# Designing a minibinder against lysine–tRNA ligase

The target is lysine–tRNA ligase from Pseudomonadota, the enzyme that attaches lysine to its tRNA; the sequence here may cover just one domain. The site is mostly helical, with a leucine-rich surface bordered by loops carrying polar and charged residues.

Target sequence: MLLNLVSAANASNKDVLWGFIKREAPDATPETDPLLDHLVGYALRYYADFVAPTKKFRAADAKERAALEDLATRLENWDGALDGETLQTMVFAVGTEHAFDPLRLWFTAIYEVCLGQSQGPRFGGFIALYGVKESAKLIRDSLARG

The binder has 72 residues and meets the site with two helices and the loop between them.

Starting design: SERERLIKAARRLVAQFQLLVRMAYAMVGGDDDDEDGVGEEFVEEVEAFLRLAYRTAQEMLREIKRKLEALN

Co-folded model of the target and the binder:
Amino acid sequence: MLLNLVSAANASNKDVLWGFIKREAPDATPETDPLLDHLVGYALRYYADFVAPTKKFRAADAKERAALEDLATRLENWDGALDGETLQTMVFAVGTEHAFDPLRLWFTAIYEVCLGQSQGPRFGGFIALYGVKESAKLIRDSLARG
Amino acid sequence: SERERLIKAARRLVAQFQLLVRMAYAMVGGDDDDEDGVGEEFVEEVEAFLRLAYRTAQEMLREIKRKLEALN
């Protein structure tokens, strides 16, 4: 969870991760919440040492690019609920509308192109925590890479 | 008082752990078993992270307990 936020944001400092935590707990600070701050620090070190060196991104093919661009556009224009289930339903719809069969191929594309991983979080839940606009930017930046 | 400050810190520590649990389960998902990309390796990573969080919380609580015992 924190590792996935670190990975997606390519975070190199605690302030980025604390930004995500404050969406869930607006009053939290490193001084009043030392457990969170300790784990933020651990996640950053673990990412740098063990995750970043093993990431393997790939370029999207034409079908995957079209679907990812569509997903990014829907996120940029998103005016619905910010809960993970509502967002997950929309993520599924993009995969279905772009004829991913089995649908697992769509999630594999998201993970490999956008996160550099073969497995990953439930993407609707990820978007809810990471941010709708931030997730759209992640997708577009990932497509620009390749 | 110092005693009140320490007790408040302990309660806030429990709340921090509860927040970490909530955030973890947002990404793992709950009741759906529809193969939406979440694999066993990812779940195991989340569980390992929560075990680390739990151990760290216990250490911090023990330190708070020691400080409370020193107040006589």
């Amino acid at each position: 969870m924190l590792l996935n936020l670190v990975s997606a944001a390519n975070a190199s400092n605690k302030d980025v991760l604390w930004g995500f935590i404050k969406r869930e707990a607006p009053d939290a600070t490193p001084e009043t919440d030392p457990l969170l701050d300790h784990l933020v620090g651990y996640a950053l070190r673990y990412y740098a040492d063990f995750v970043a060196p093993t990431k393997k991104f790939r370029a999207a093919d034409a079908k995957e690019r079209a679907a990812l661009e569509d997903l990014a556009t829907r996120l940029e224009n998103w005016d619905g609920a910010l809960d993970g289930e509502t967002l997950q339903t929309m993520v599924f719809a993009v995969g279905t509308e772009h004829a991913f069969d089995p649908l697992r191929l769509w999630f594999t594309a998201i993970y490999e192109v956008c996160l550099g991983q073969s497995q990953g979080p439930r993407f609707g839940g990820f978007i809810a925590l990471y941010g709708v606009k931030e997730s759209a930017k992640l997708i577009r930046d990932s497509l620009a890479r390749g | 008082s110092e005693r009140e400050r320490l007790i408040k810190a302990a309660r806030r520590l429990v709340a921090q752990f509860q927040l970490l649990v909530r955030m973890a389960y947002a990404m793992v998902g709950g009741d759906d078993d529809d193969e939406d990309g979440v694999g066993e390796e990812f779940v195991e990573e989340v569980e390992a992270f929560l075990r680390l969080a739990y151990r760290t919380a216990q250490e911090m609580l023990r330190e708070i307990k020691r400080k409370l015992e020193a107040l006589n």

All structures and outcomes here are computed predictions, not measurements. Each round edits the reference, meaning the best design so far, and is judged against it.

## The end of helix 1 and the loop

Round 1. Would you expect A26E with E35Q to loosen the binder's hold on the target?

Prediction: No, the pair tightens it. Binder A26 only grazes target G125, whereas E26 hydrogen-bonds to the backbone of target G84 and rests against L129. Binder residue 35 trades a faint contact with target R104 for packing against F92. Elsewhere, binder R12 and G37 gain hydrogen bonds to target T32 and Y111 respectively, while binder D36 loses its salt bridge to target R122. Either edit could be responsible, and both enter the reference.

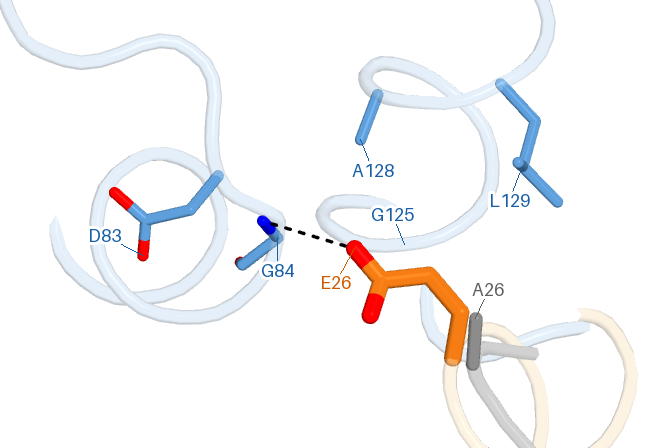
A26E near target G84, G125 and L129, with the old side chain gray, the new one orange and target residues blue. The close-ups each come from a single predicted structure, whose polar contacts are dashed; the discussion ignores those that don't recur across predictions.

## The aromatic contacts and the neighbouring loop

Round 2. Is the variant with F42L and F49Y predicted to improve on the reference?

Prediction: No, it is a large step backward. In the reference, binder F42 lies against target N4, G120 and P121, and binder F49 against target M1, L2 and L39. The variant cannot be placed reliably on the target. Losing one ring or adding a hydroxyl to the other could spoil the fit.

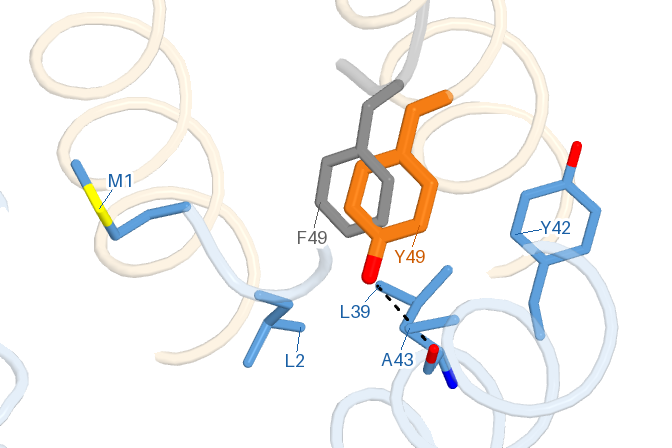
F49Y beside target M1, L2 and L39.

Round 3. Does the variant with G37Q, E40Q and E41Y hold the target more tightly?

Prediction: Seemingly not; its grip loosens greatly. The backbone of binder G37 hydrogen-bonds to target Y111, while binder E40 and E41 merely brush target Q119. No dependable bound structure emerges. Glycine may permit a loop shape that glutamine resists, though the edits cannot be separated.

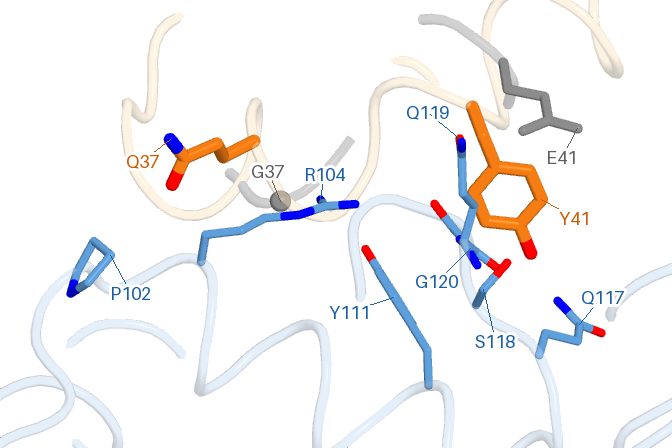
G37Q and E41Y, laid onto the reference pose, near target Y111 and Q119.

## The polar edge of the leucine patch

Round 4. How would you categorise R12H, F49Y and A57V together: affinity-enhancing, affinity-reducing or affinity-neutral?

Prediction: Strongly affinity-reducing. Binder R12 hydrogen-bonds to target T32 and forms a salt bridge with D33, while binder F49 and A57 sit against target leucines. The variant's placement is uncertain. Histidine, shorter and mostly uncharged, probably cannot stand in for arginine, but the other edits may also cost something.

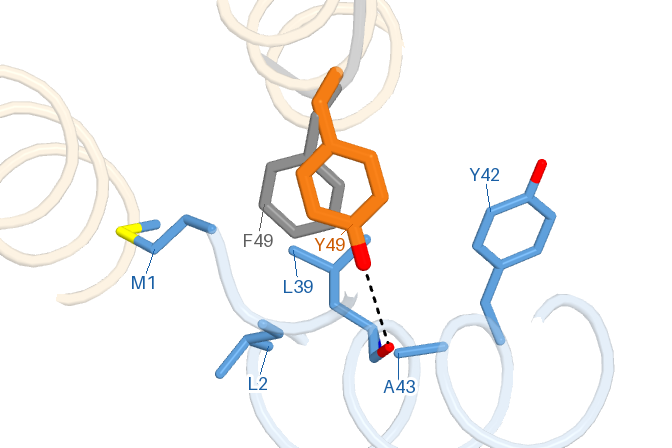
F49Y among target M1, L2, L39 and Y42.

Round 5. Would you expect R12Y with F17M to loosen the hold?

Prediction: Yes, it loosens sharply. Binder F17 hardly reaches target L35, whereas binder R12 is closely engaged with target T32 and D33. The lost positive charge is therefore a plausible cause, although there is no trustworthy complex to inspect.

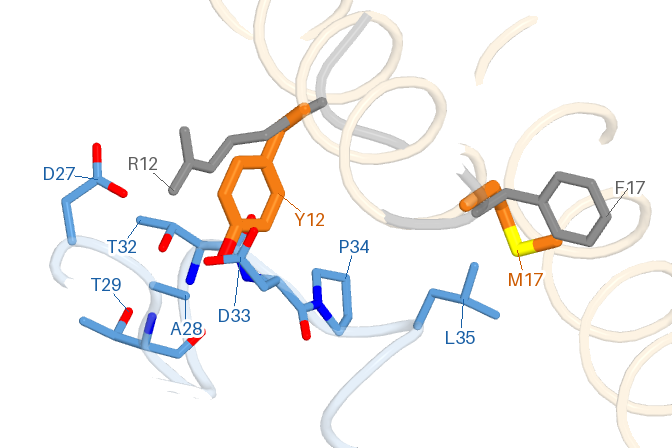
R12Y and F17M, superimposed on the reference pose, near target T32, D33 and L35.

## Contacts along both helices

Round 6. Are L13I, D32P and F42Y together predicted to improve on the reference?

Prediction: Yes, they are an improvement. Binder Y42 keeps the ring's packing against target N4, G120 and P121 and adds a hydrogen bond to N4. Binder I13 touches target L35 more lightly than leucine does. Binder P32 gives up a salt bridge to target R122, which binder D36 regains, and removes a negative charge near target E85. Binder Q35 slips off target F92. The added hydrogen bond and reduced repulsion may both help. All three edits are carried forward.

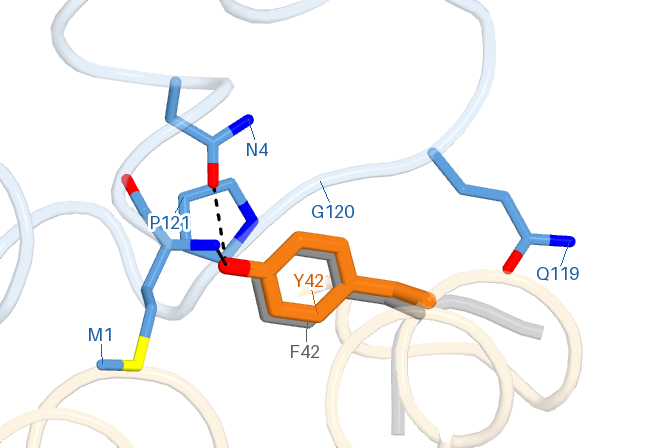
F42Y beside target N4, G120 and P121.

Round 7. Does F49Y alone make the binder hold on more tightly?

Prediction: Seemingly not; its grip is far looser. Binder F49 sits among the nonpolar target residues M1, L2 and L39, and with tyrosine no convincing complex forms. The added hydroxyl is probably costly to bury there. This edit could also account for rounds 2 and 4, without clearing its companions.

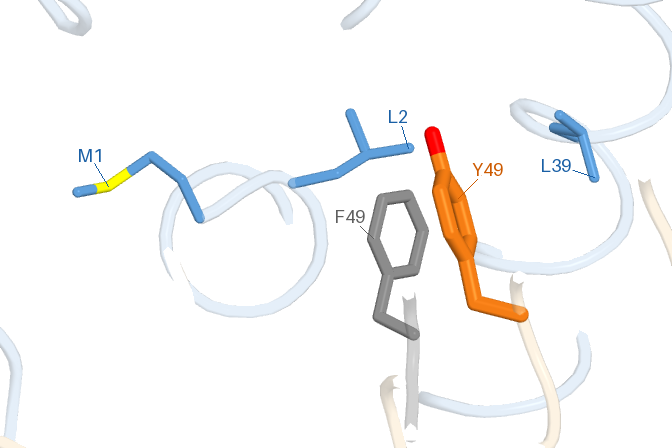
F49Y with target M1, L2 and L39.

Round 8. Is R12L affinity-enhancing, affinity-reducing or affinity-neutral?

Prediction: Affinity-reducing, by a wide margin. Leucine only skims target T32, losing arginine's hydrogen bonds there and its salt bridge to target D33. Binder L19 also leaves target L36. This single edit suggests that the target loop needs a long, positive hydrogen-bond donor, which fits the histidine and tyrosine variants too.

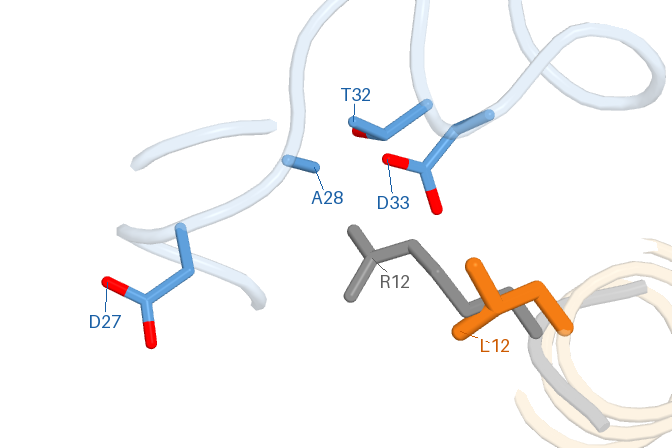
R12L near target T32 and D33.

Round 9. Would you expect I13S, L20A and M27Q to loosen the hold?

Prediction: Yes, it loosens greatly. Binder I13 is marginal, but L20 nestles among target M1, L35, L36 and L39, and binder M27 among target M1, P121, F126 and L129. The variant finds no reliable position. Shrinking one hydrophobic side chain and making another polar probably undermines this packing.

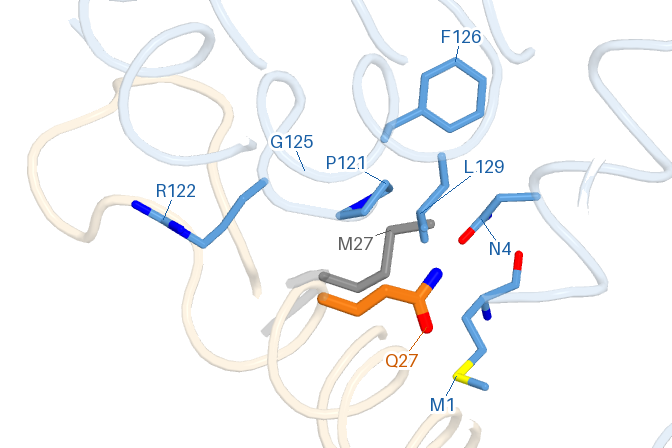
M27Q, overlaid on the reference pose, near target M1, P121, F126 and L129.

Round 10. Is E26R with Y42F predicted to improve on the reference?

Prediction: No, it is a step backward. Binder E26 has only glancing contacts in this reference, whereas R26 forms a salt bridge with target E24 and packs against G125 and L129. Binder F42 keeps the ring contacts but loses the hydrogen bond to target N4, and binder E41 leaves target Q119. The missing hydroxyl may outweigh the gains, or arginine may carry its own cost.

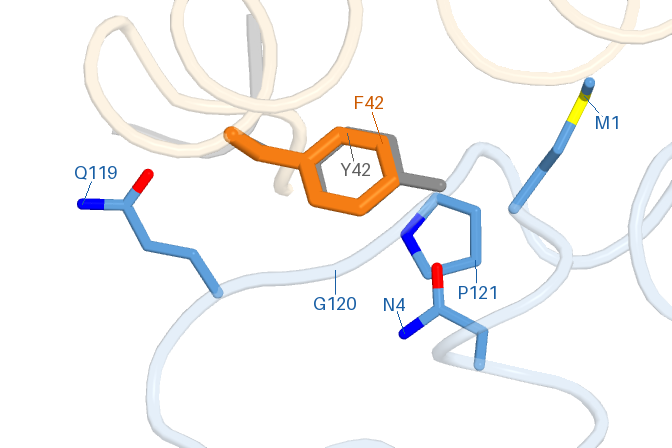
Y42F beside target N4, G120 and P121.

Round 11. Does the variant with L20A, V28A and A57Q grip more tightly?

Prediction: Seemingly not; its grip is much weaker. Binder L20 and A57 both meet target L35, while binder V28 scarcely touches target R122. The new contacts cannot be read with confidence. Alanine at 20 may leave a cavity, and glutamine at 57 may crowd a nonpolar surface.

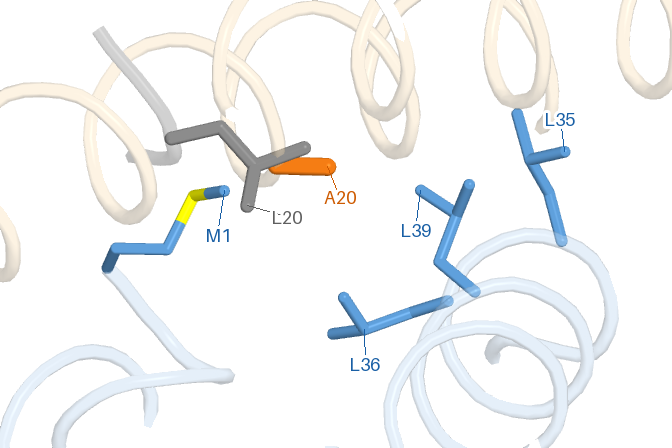
L20A among target M1, L35, L36 and L39.

Round 12. How would you categorise Y42L: affinity-enhancing, affinity-reducing or affinity-neutral?

Prediction: Strongly affinity-reducing. Leucine still meets target G120 and P121, but loses tyrosine's contact with target N4 and the backbone hydrogen bond with Q119. Binder E41 also parts from target Q119, and new packing elsewhere does not compensate. An aromatic ring seems to span this surface in a way leucine cannot.

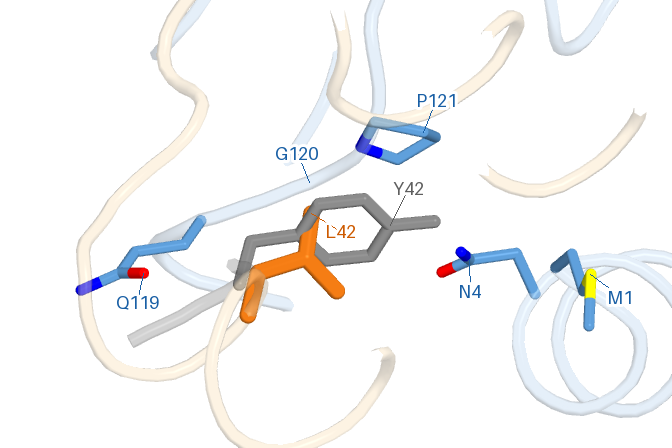
Y42L near target N4, Q119, G120 and P121.

Round 13. Would you expect Q16E, V38T and A53M to loosen the hold?

Prediction: Yes, it loosens severely. Binder Q16 hydrogen-bonds to the backbone of target L35 and L36, binder V38 rests on target P121 and R122, and binder A53 on target L39. No clear binding arrangement survives. Glutamate lacks glutamine's hydrogen-bond donor, threonine adds polarity and methionine adds bulk; any of these could be responsible.

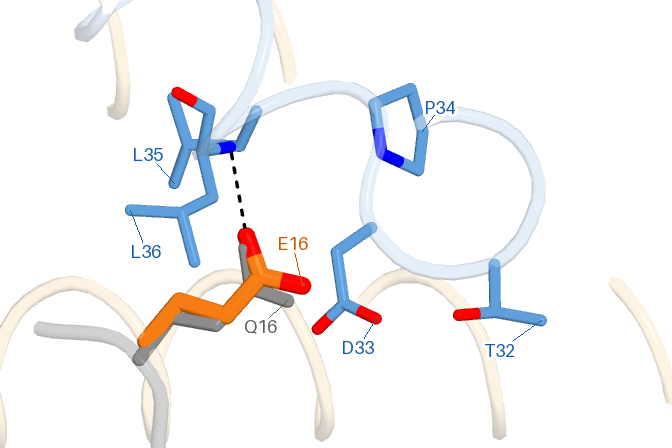
Q16E beside target D33, L35 and L36.

## The connecting loop and its flanks

Round 14. Is E26P predicted to improve on the reference?

Prediction: No, it is roughly equal. Both side chains only brush target R122 and G125. Binder R12 and M23 gain packing, while binder D36 and V38 lose contacts with target Y111 and P121 respectively. Proline usually disrupts helices, but may be tolerated this near the end of one. The reference keeps E26.

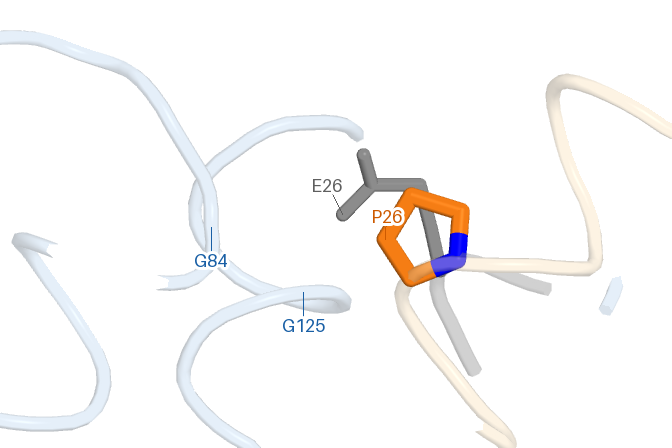
E26P near target G84 and G125.

Round 15. Does the E45R variant hold the target more tightly?

Prediction: Seemingly not; its grip loosens greatly. Binder E45 lies against target L3, whereas arginine finds no lasting partner. Binder L20 and E41 also lose their packing against target M1 and Q119 respectively, though binder L19 gains target E24. Reversing the charge may shift the binder, but the contacts do not fully explain so large an effect.

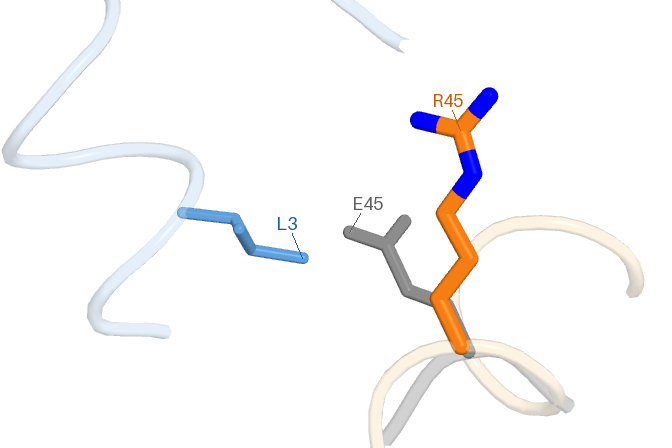
E45R beside target L3.

Round 16. Are L20M, M27I and V28D together affinity-enhancing, affinity-reducing or affinity-neutral?

Prediction: Heavily affinity-reducing. Binder L20 and M27 supply hydrophobic packing, and the backbone of M27 hydrogen-bonds to that of target R122, which binder V28 grazes. The variant has no dependable placement. Side-chain shape may matter at 20 and 27, or aspartate at 28 may destabilise the helix.

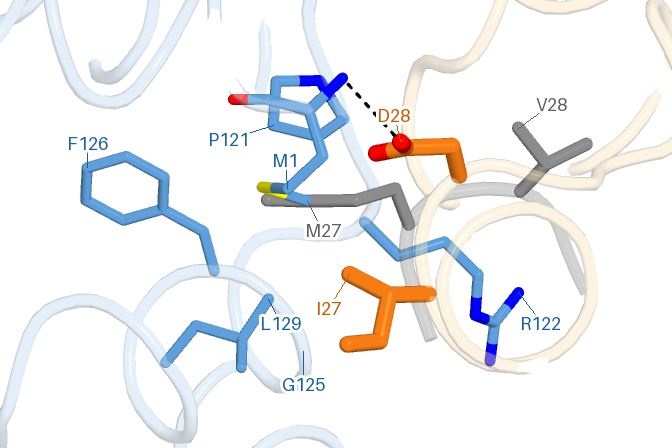
M27I and V28D near target P121, R122, F126 and L129.

Round 17. Would you expect G39D to loosen the hold?

Prediction: No, it tightens it. Binder G39 lightly touches target Q119, and aspartate adds only a faint contact with target R104. The larger changes lie elsewhere. Binder E26 gains a salt bridge and a backbone hydrogen bond with target R122, plus packing against L129. Binder D36 loses its salt bridge to target R122 and its contacts with F92 and Y111. The benefit may be indirect, through a reshaped loop. G39D joins the reference.

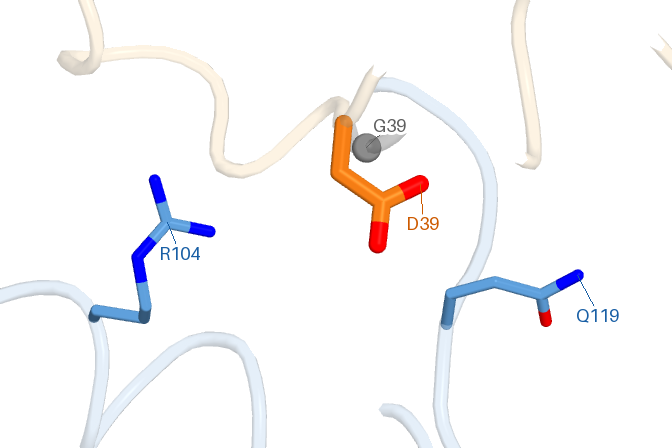
G39D near target R104 and Q119.

## The whole interface

The best design comes from round 17 and carries L13I, A26E, D32P, E35Q, G39D and F42Y. It is predicted to bind far better than the starting design, and its interface is modelled with confidence.

Final design: SERERLIKAARRIVAQFQLLVRMAYEMVGGDPDDQDGVDEEYVEEVEAFLRLAYRTAQEMLREIKRKLEALN

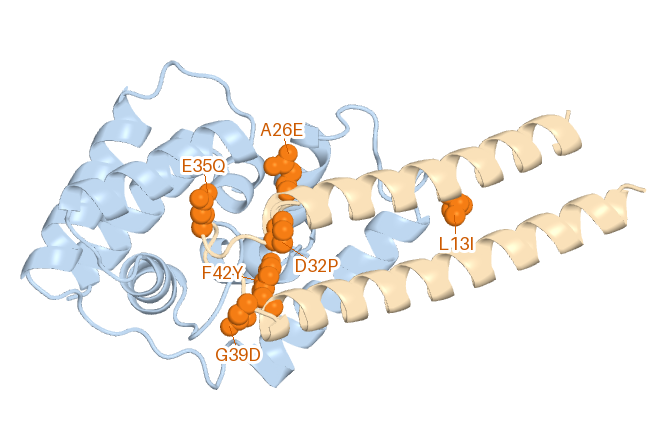
The final complex, with the target pale blue, the binder pale orange and side chains that differ from the start as orange spheres.

## What this target wants

The predictions favor a hydrophobic centre. Binder L20 and F49 cover target M1 and nearby leucines, while binder M27 reaches target P121, F126 and L129. Binder A53 and A57 fit closely against target L39 and L35. Of these, only F49 is tested alone, so the case for keeping the others rests on contacts and combined edits.

Around that centre, they favor specific polar partners: arginine at binder 12 for target T32 and D33, probably glutamine at 16 for the target backbone, and an aromatic ring at 42, apparently best as tyrosine bonding to target N4. They also favor aspartate over glycine at binder 39 and glutamate over arginine at 45. Binder 26 tolerates proline where tested, although its glutamate pairs with target R122 in the final design.

The predictions argue against a hydroxyl on the ring at binder 49, leucine at 12 or 42, and charge reversal at 45. Less directly, they discourage shrinking L20, making M27 polar, enlarging A53 or A57, and replacing G37.